The surface that the nanobody came to cover combined strands, loops and the faces of several helices. It belonged to a putative pre-16S rRNA nuclease from Bacillota, possibly represented here by a single domain.

Target sequence: MEKRIIAFDIGDKRVGVAVSDPFNTFALPASTFFRTKNAEEDAEKLAALAREKEAGLIVCGLPFNFDGSESAQTIKTKKFAQLLEARTELPVVFEDERFTTMEAERVLISGGVRRENRKQSIDSIAASYILEGYLNKRNKGANQ

Starting nanobody sequence: EVQLVESGGGLVQAGGSLRLSCVASGITISDHTMAWYRQPPGNERDWVATIFGGWLRYADSVKGRFTVSRDNAKNTLYLQMNSLEPEDTATYYCWDFDNDIWGQGTLVTVSS

Predicted complex (target, then binder):
């Protein structure tokens, strides 16, 4: 039985969370995690979420510069991913997020999501685009 | 207890239309990520459409023909299926992603 795939869009204040469907074919926005001042505590709570969703793989968005070089945020993301890997004992893979769209906010406004909930929804939808990118590559590679 | 009950399936000729309903209890569907799946006879369950607030996603095979929507007052999720093809023949399921709960399904048969 294949385990689910969980994705994190790791930011300074918030982490967007997405999970694959039970058949690992489509990415679903799951939640937004609000970070604390303690990265170790944050990683433990996200590890607990990964276990709750029965994940077997973690995908993290990696915010490269547009030219593909690493930024300060890239380094922060890799460091936090190491904490996640340690707490979950799951493989962590990275997905380039340079070209994710800002469409999530526009869609939520047009769909009538209340303003107080839109920021939570934006992060989880952005995470779902990261996971979708991984799933598309995985499925394409499987066809080779 | 969360329950999802699909209805509206039946026999329809190719080119026809059906609207499926999924009535939810134990949750408020506008707060959840909800999806439609389908299982063609003898095949695996395939994703059809997802809705969360204004965020809508459709499988390529149904884009432009199917529309997911909801009526919050009735706590009901809908799938409007137009221009139906025999390949759309399947049992259609409503799914609550947040609770990982499925409905019993409703059968749609599209005759040529």

Residues were numbered sequentially along each chain, not by an antibody scheme. All structures and effects described here were computed, and none was measured. Each step made one or more replacements in the incumbent, the best design so far, and was compared with it. The starting nanobody had no reliable modelled position on the target.

T50E, in CDR2, was predicted to impair binding. It exchanged a small polar side chain for a longer, negatively charged one, but neither design docked convincingly, so contacts could not explain the difference.

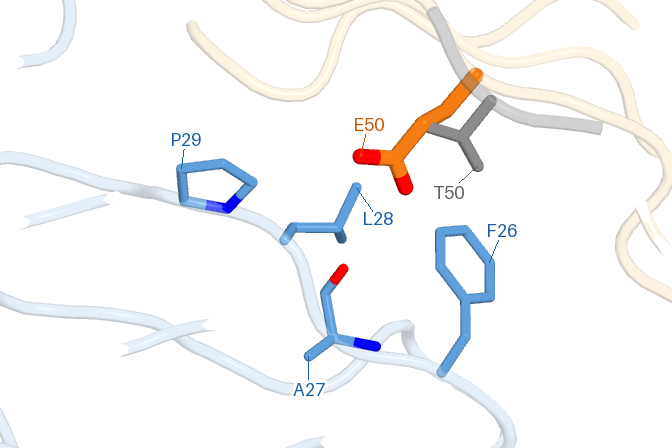
T50E near target Phe26, Ala27, Leu28 and Pro29, with the old side chain gray, the new one orange and target residues blue. Here and below, any dashes link polar atoms that lie close in one sampled model; some don't hold up in repeat predictions, and the text doesn't count them.

T33W in CDR1, together with G54W in CDR2, was also predicted to impair binding. The two bulky rings left the placement uncertain, and neither could be singled out as the cause.

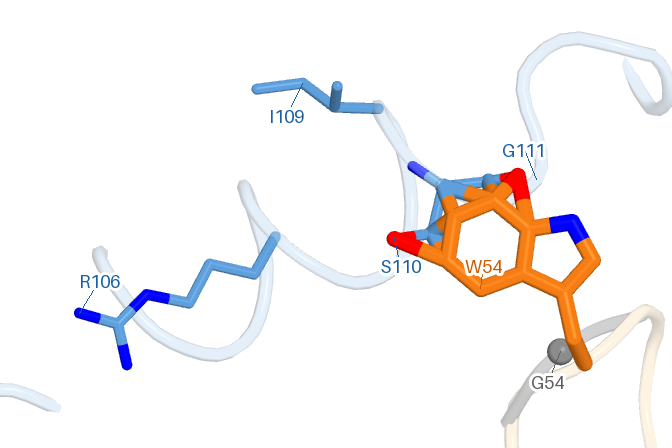
G54W near target Arg106, Ile109, Ser110 and Gly111, with the old binder laid onto the new pose.

G54A with D98K, in CDR3, was predicted to improve binding. The nanobody now had a credible position, with the methyl group of Ala54 against target Gly111, whose lack of a side chain allows a close approach. Lys98 reversed a charge but found no lasting partner. The credit could not be divided, and both replacements entered the incumbent.

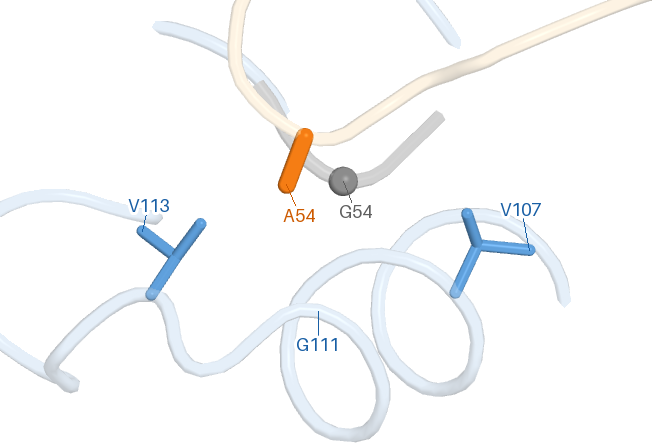
G54A beside target Val107, Gly111 and Val113.

Next door in CDR2, G53I was predicted to improve binding further. The glycine had made no consistent contact, whereas the isoleucine grazed target Val113 and Ser121, and the binder's Trp55 gained a contact with target Ser128. So light a touch suggested that part of the benefit came from settling the loop, since isoleucine restricts the backbone more than glycine. Ile53 was kept.

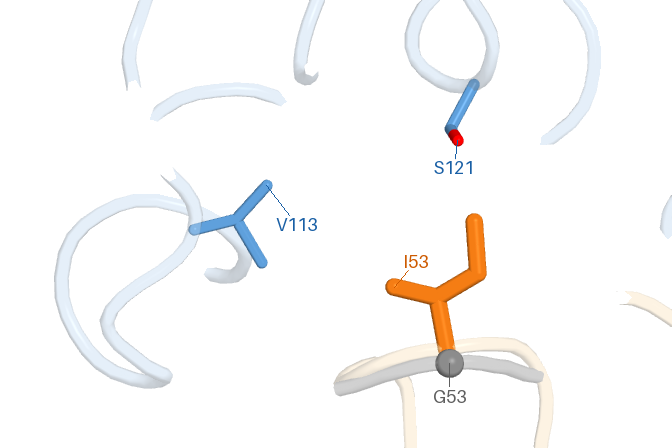
G53I beside target Val113 and Ser121.

A54F was predicted to impair binding severely. The alanine had rested on target Gly111, while the phenyl ring lay against Val113 instead. A new hydrophobic contact evidently did not make up for the close fit of a small side chain.

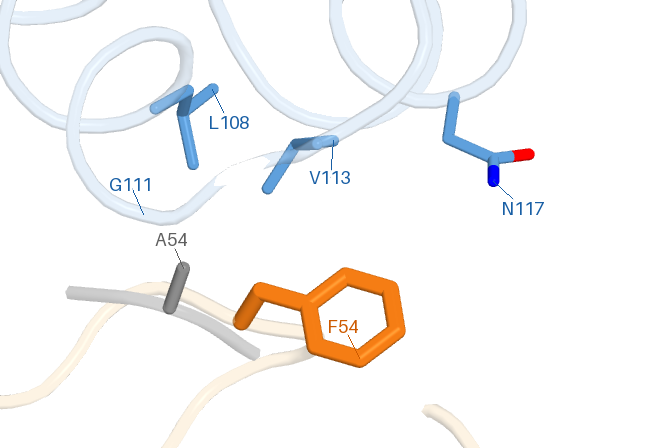
A54F among target Leu108, Gly111, Val113 and Asn117.

The CDR2 pair F52H and L56K was predicted to impair binding. Phe52 had covered target Pro29, Ser121 and Ile125, but the smaller, more polar histidine kept only Ile125. Position 56 had no stable contact before or after. Elsewhere, the binder's Thr33 lost its hold on target Leu28 and Pro29, and Ala54 moved from target Gly111 to Leu108. A new salt bridge from binder Asp100 to target Arg4, and packing of binder Trp102 on target Pro22, apparently did not compensate.

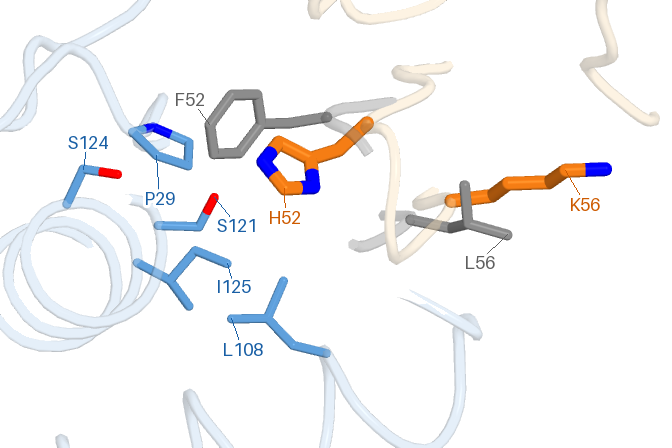
F52H and L56K, with target Pro29, Leu108, Ser121, Ser124 and Ile125.

For F52M with F97A, in CDR3, the prediction was a large impairment of binding. The complex no longer had a dependable arrangement. Phe52 had lain on target Pro29, Ser121 and Ile125, and Phe97 on Val19, Leu28 and Ala30. Removing both rings probably cost too much hydrophobic packing, though their shares were unknown.

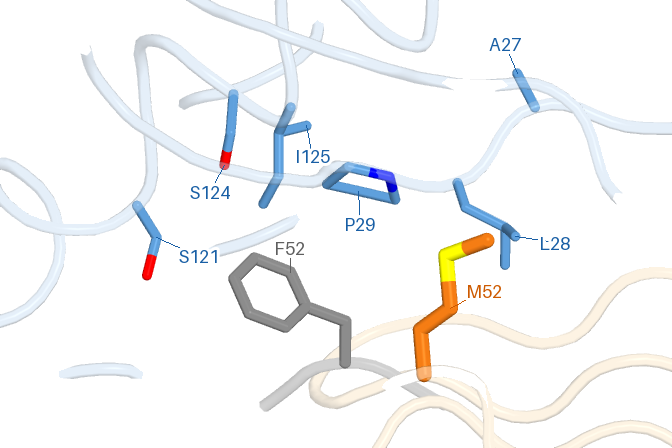
F52M near target Ala27, Leu28, Pro29, Ser121, Ser124 and Ile125.

F97L was predicted to improve binding. Leucine gave up the ring's contact with target Val19 but retained Leu28 and Ala30, and the backbones of binder residues 97 and 98 now hydrogen-bonded to target Lys53. The binder's Asp100 formed a salt bridge with target Arg4 and its Thr50 met target Leu28, although Trp55 left target Ser128. The smaller hydrophobic side chain seemed to let CDR3 seat better. Leu97 joined the incumbent.

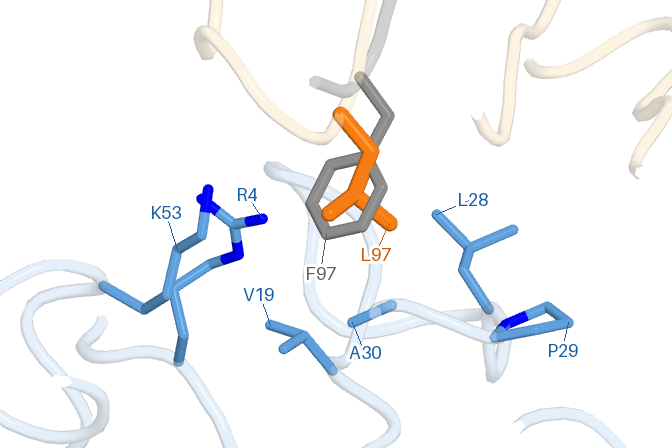
F97L among target Arg4, Val19, Leu28, Pro29, Ala30 and Lys53.

T50K was predicted to impair binding sharply. Threonine had touched target Leu28, and lysine added packing on Phe26 and a hydrogen bond to the backbone of Ala27. However, the binder's Tyr37 lost its packing on target Asp21, and Trp55 lost its packing on target Tyr129. A long, charged side chain in this largely nonpolar spot probably disturbed the wider fit.

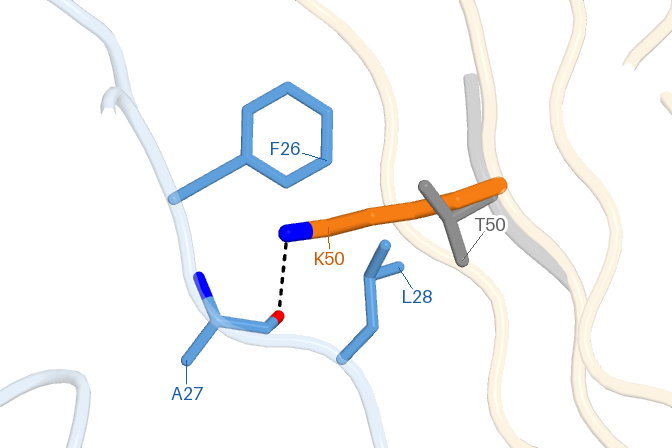
T50K beside target Phe26, Ala27 and Leu28.

Combining T33V with T50K was predicted to impair binding greatly, and the nanobody could no longer be placed with confidence. The two threonines had both lain against target Leu28, with Thr33 also packing on Pro29 and hydrogen-bonding to its backbone. Changing both may have undermined the hold on this strand.

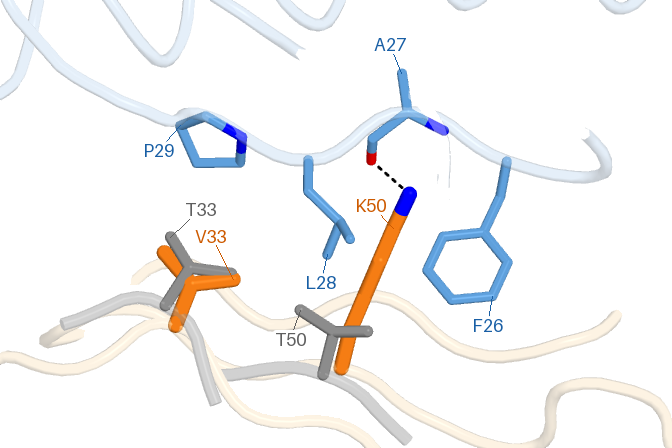
T33V and T50K near target Phe26, Ala27, Leu28 and Pro29.

On its own, T33V was predicted to impair binding. Valine resembles threonine in shape but has no hydroxyl, so it still touched target Pro29 while losing the hydrogen bond, along with the contact to Leu28. CDR3 also lost its bonds to target Lys53 and Arg4. The hydroxyl therefore appeared to help position the binder well beyond its own site.

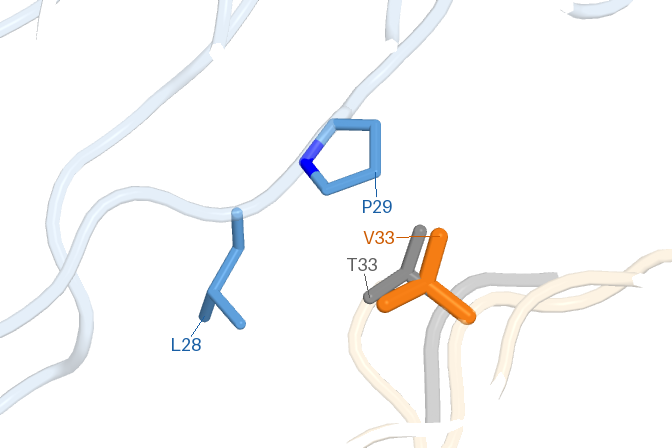
T33V beside target Leu28 and Pro29.

S30K, in CDR1, paired with T50K, was predicted to impair binding markedly. Neither serine nor lysine at position 30 engaged the target consistently. Lys50 again reached target Phe26, Leu28 and the backbone of Ala27, while the binder's Tyr37 shifted its packing from target Asp21 to Phe26. The result resembled that of T50K alone, which pointed to Lys50 as the main cause.

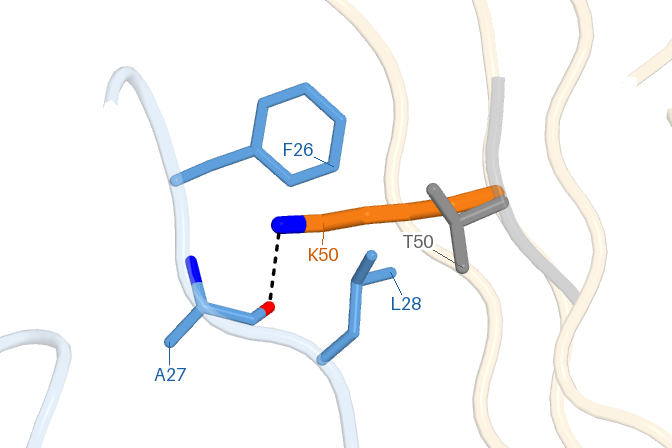
T50K, made together with S30K, beside target Phe26, Ala27 and Leu28.

A large predicted impairment of binding also followed T50K with F52H. Lys50 lay on target Phe26 and Leu28, His52 kept Pro29 and Ile125 but not Ser121, and the salt bridge between binder Arg57 and target Glu132 disappeared. Since T50K had been so costly alone, the histidine's share was unclear.

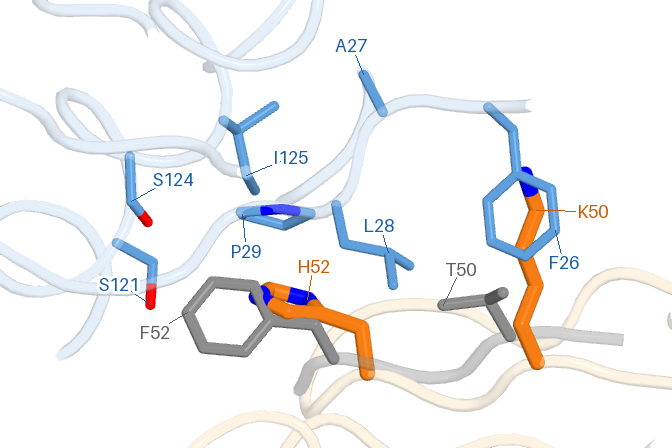
F52H and T50K, with target Phe26, Ala27, Leu28, Pro29, Ser121, Ser124 and Ile125.

F52H by itself was predicted to impair binding. Histidine preserved the phenylalanine's contacts with target Pro29, Ser121 and Ile125, and even added a hydrogen bond to Ser121. A likely explanation was that a polar ring is more costly to withdraw from water and covers proline and isoleucine less well.

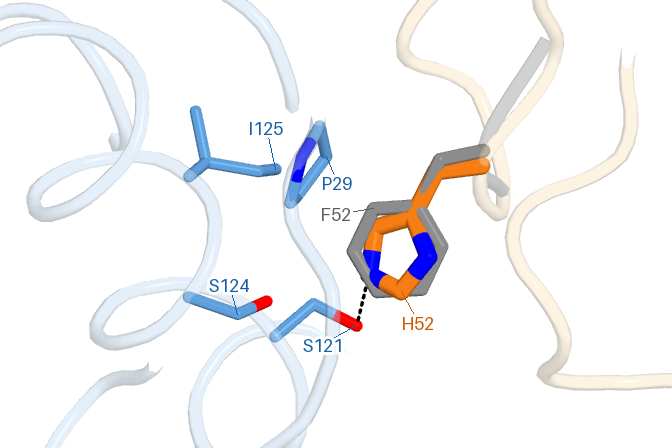
F52H among target Pro29, Ser121, Ser124 and Ile125.

Together, F52L and L97Q were predicted to impair binding. Leu52 held target Pro29 and Ile125 but fell short of Ser121. Gln97 kept target Ala30 and hydrogen-bonded to the backbone of Pro29, yet lost Leu28, and both backbone bonds from CDR3 to target Lys53 vanished. Either the smaller side chain at 52 or the more polar one at 97 could have been responsible.

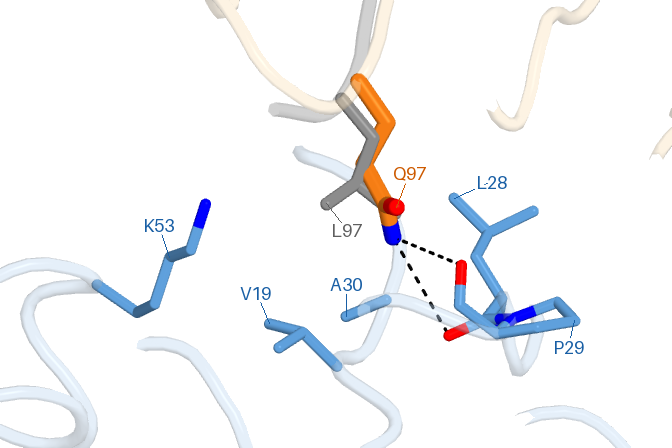
L97Q near target Val19, Leu28, Pro29, Ala30 and Lys53.

A54D with L97G was predicted to impair binding heavily. Aspartate traded target Gly111 for Val113, bringing a charge against a hydrophobic side chain, and glycine retained none of the contacts of Leu97. The binder's Trp55 and Trp102 also lost their packing on target Tyr129 and Pro22, respectively. Both replacements plausibly contributed.

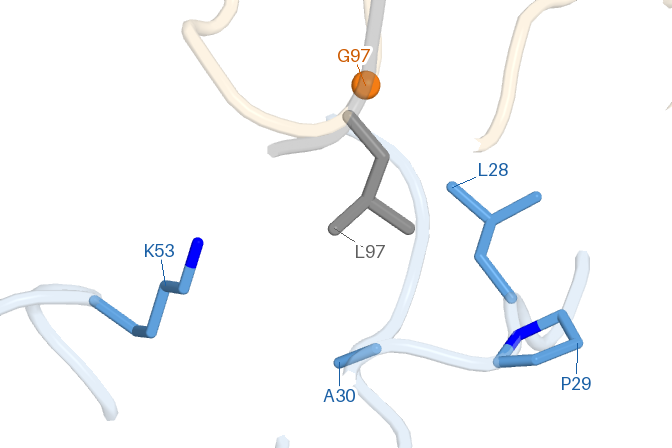
L97G near target Leu28, Pro29, Ala30 and Lys53.

N99S, in CDR3, was predicted to leave binding essentially unchanged. Neither small polar side chain made a persistent contact with the target, and the incumbent kept Asn99.

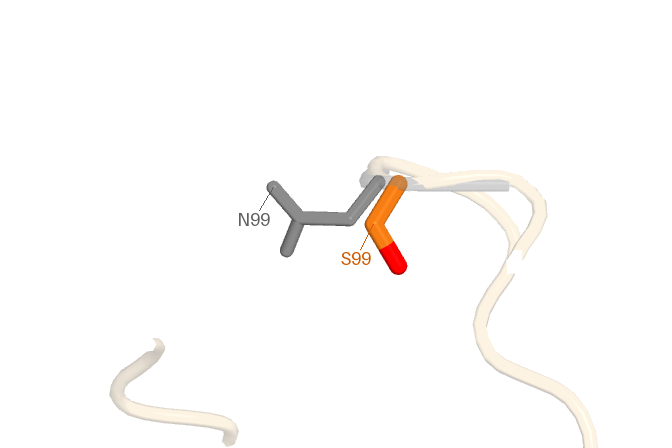
N99S, with no target residue close enough to be drawn.

With F52Y, predicted binding stayed about the same. Tyrosine reproduced the packing on target Pro29, Ser121 and Ile125 and added a hydrogen bond to Ser124. The shared six-membered ring seemed to do the work, with no evident net gain from the hydroxyl. Phe52 remained.

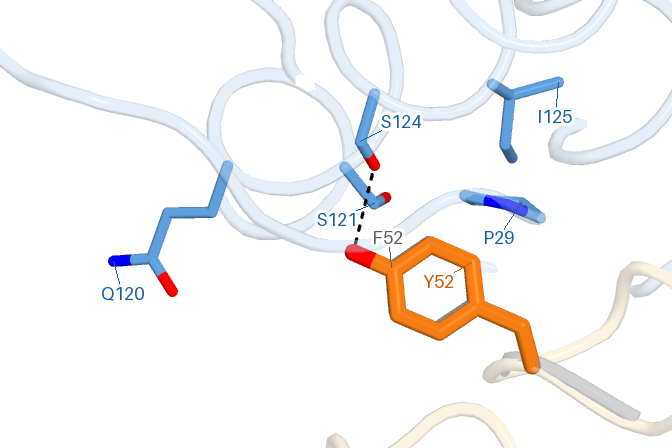
F52Y among target Pro29, Gln120, Ser121, Ser124 and Ile125.

The best design overall carried G53I, G54A, F97L and D98K. It had a confidently modelled interface and was predicted to bind far better than the starting nanobody.

Final nanobody sequence: EVQLVESGGGLVQAGGSLRLSCVASGITISDHTMAWYRQPPGNERDWVATIFIAWLRYADSVKGRFTVSRDNAKNTLYLQMNSLEPEDTATYYCWDLKNDIWGQGTLVTVSS

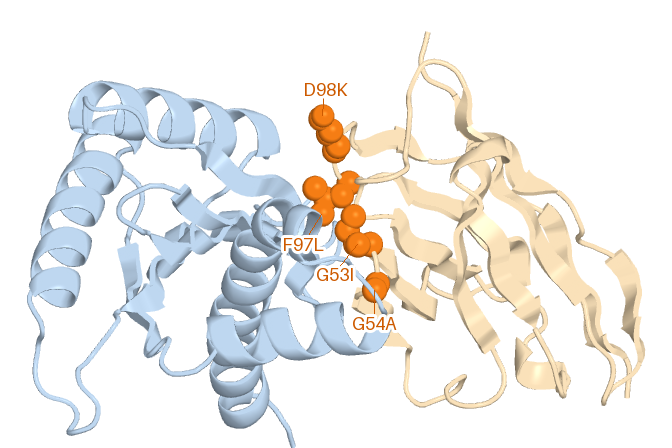
The whole final complex, with the target pale blue, the binder pale orange and side chains that differ from the start shown as orange spheres.

On this target, the predictions favored close hydrophobic packing around the strand bearing Leu28, Pro29 and Ala30, held in register by well-placed polar bonds. The binder did best with threonine at 33, whose hydroxyl reached the target backbone, compact threonine at 50, and leucine at 97, whose backbone joined that of Lys98 in bonding to target Lys53. Toward the helices, the predictions favored phenylalanine or tyrosine at 52, isoleucine at 53, which ended up against target Leu108, and a small alanine at 54 against target Gly111.

Other contacts came from binder residues that were never varied. Trp55 lay among target Pro29, Val107, Ile125 and Tyr129, and Trp95 on target Pro22 and Leu28. The framework's Tyr37, Arg45, Trp47 and Trp102 covered target loop residues Asp21, Pro22, Phe23 and Phe26. Salt bridges joined binder Arg57 to target Glu132 and binder Asp100 to target Arg4.

The predictions argued against a long, charged side chain at 50, bulk at 54, histidine at 52, and loss of the hydroxyl at 33. Less certainly, because those replacements came in pairs, they disfavored a tiny or polar residue at 97. An extra hydrogen bond was no assurance of better predicted binding, particularly when it came at the cost of the surrounding fit.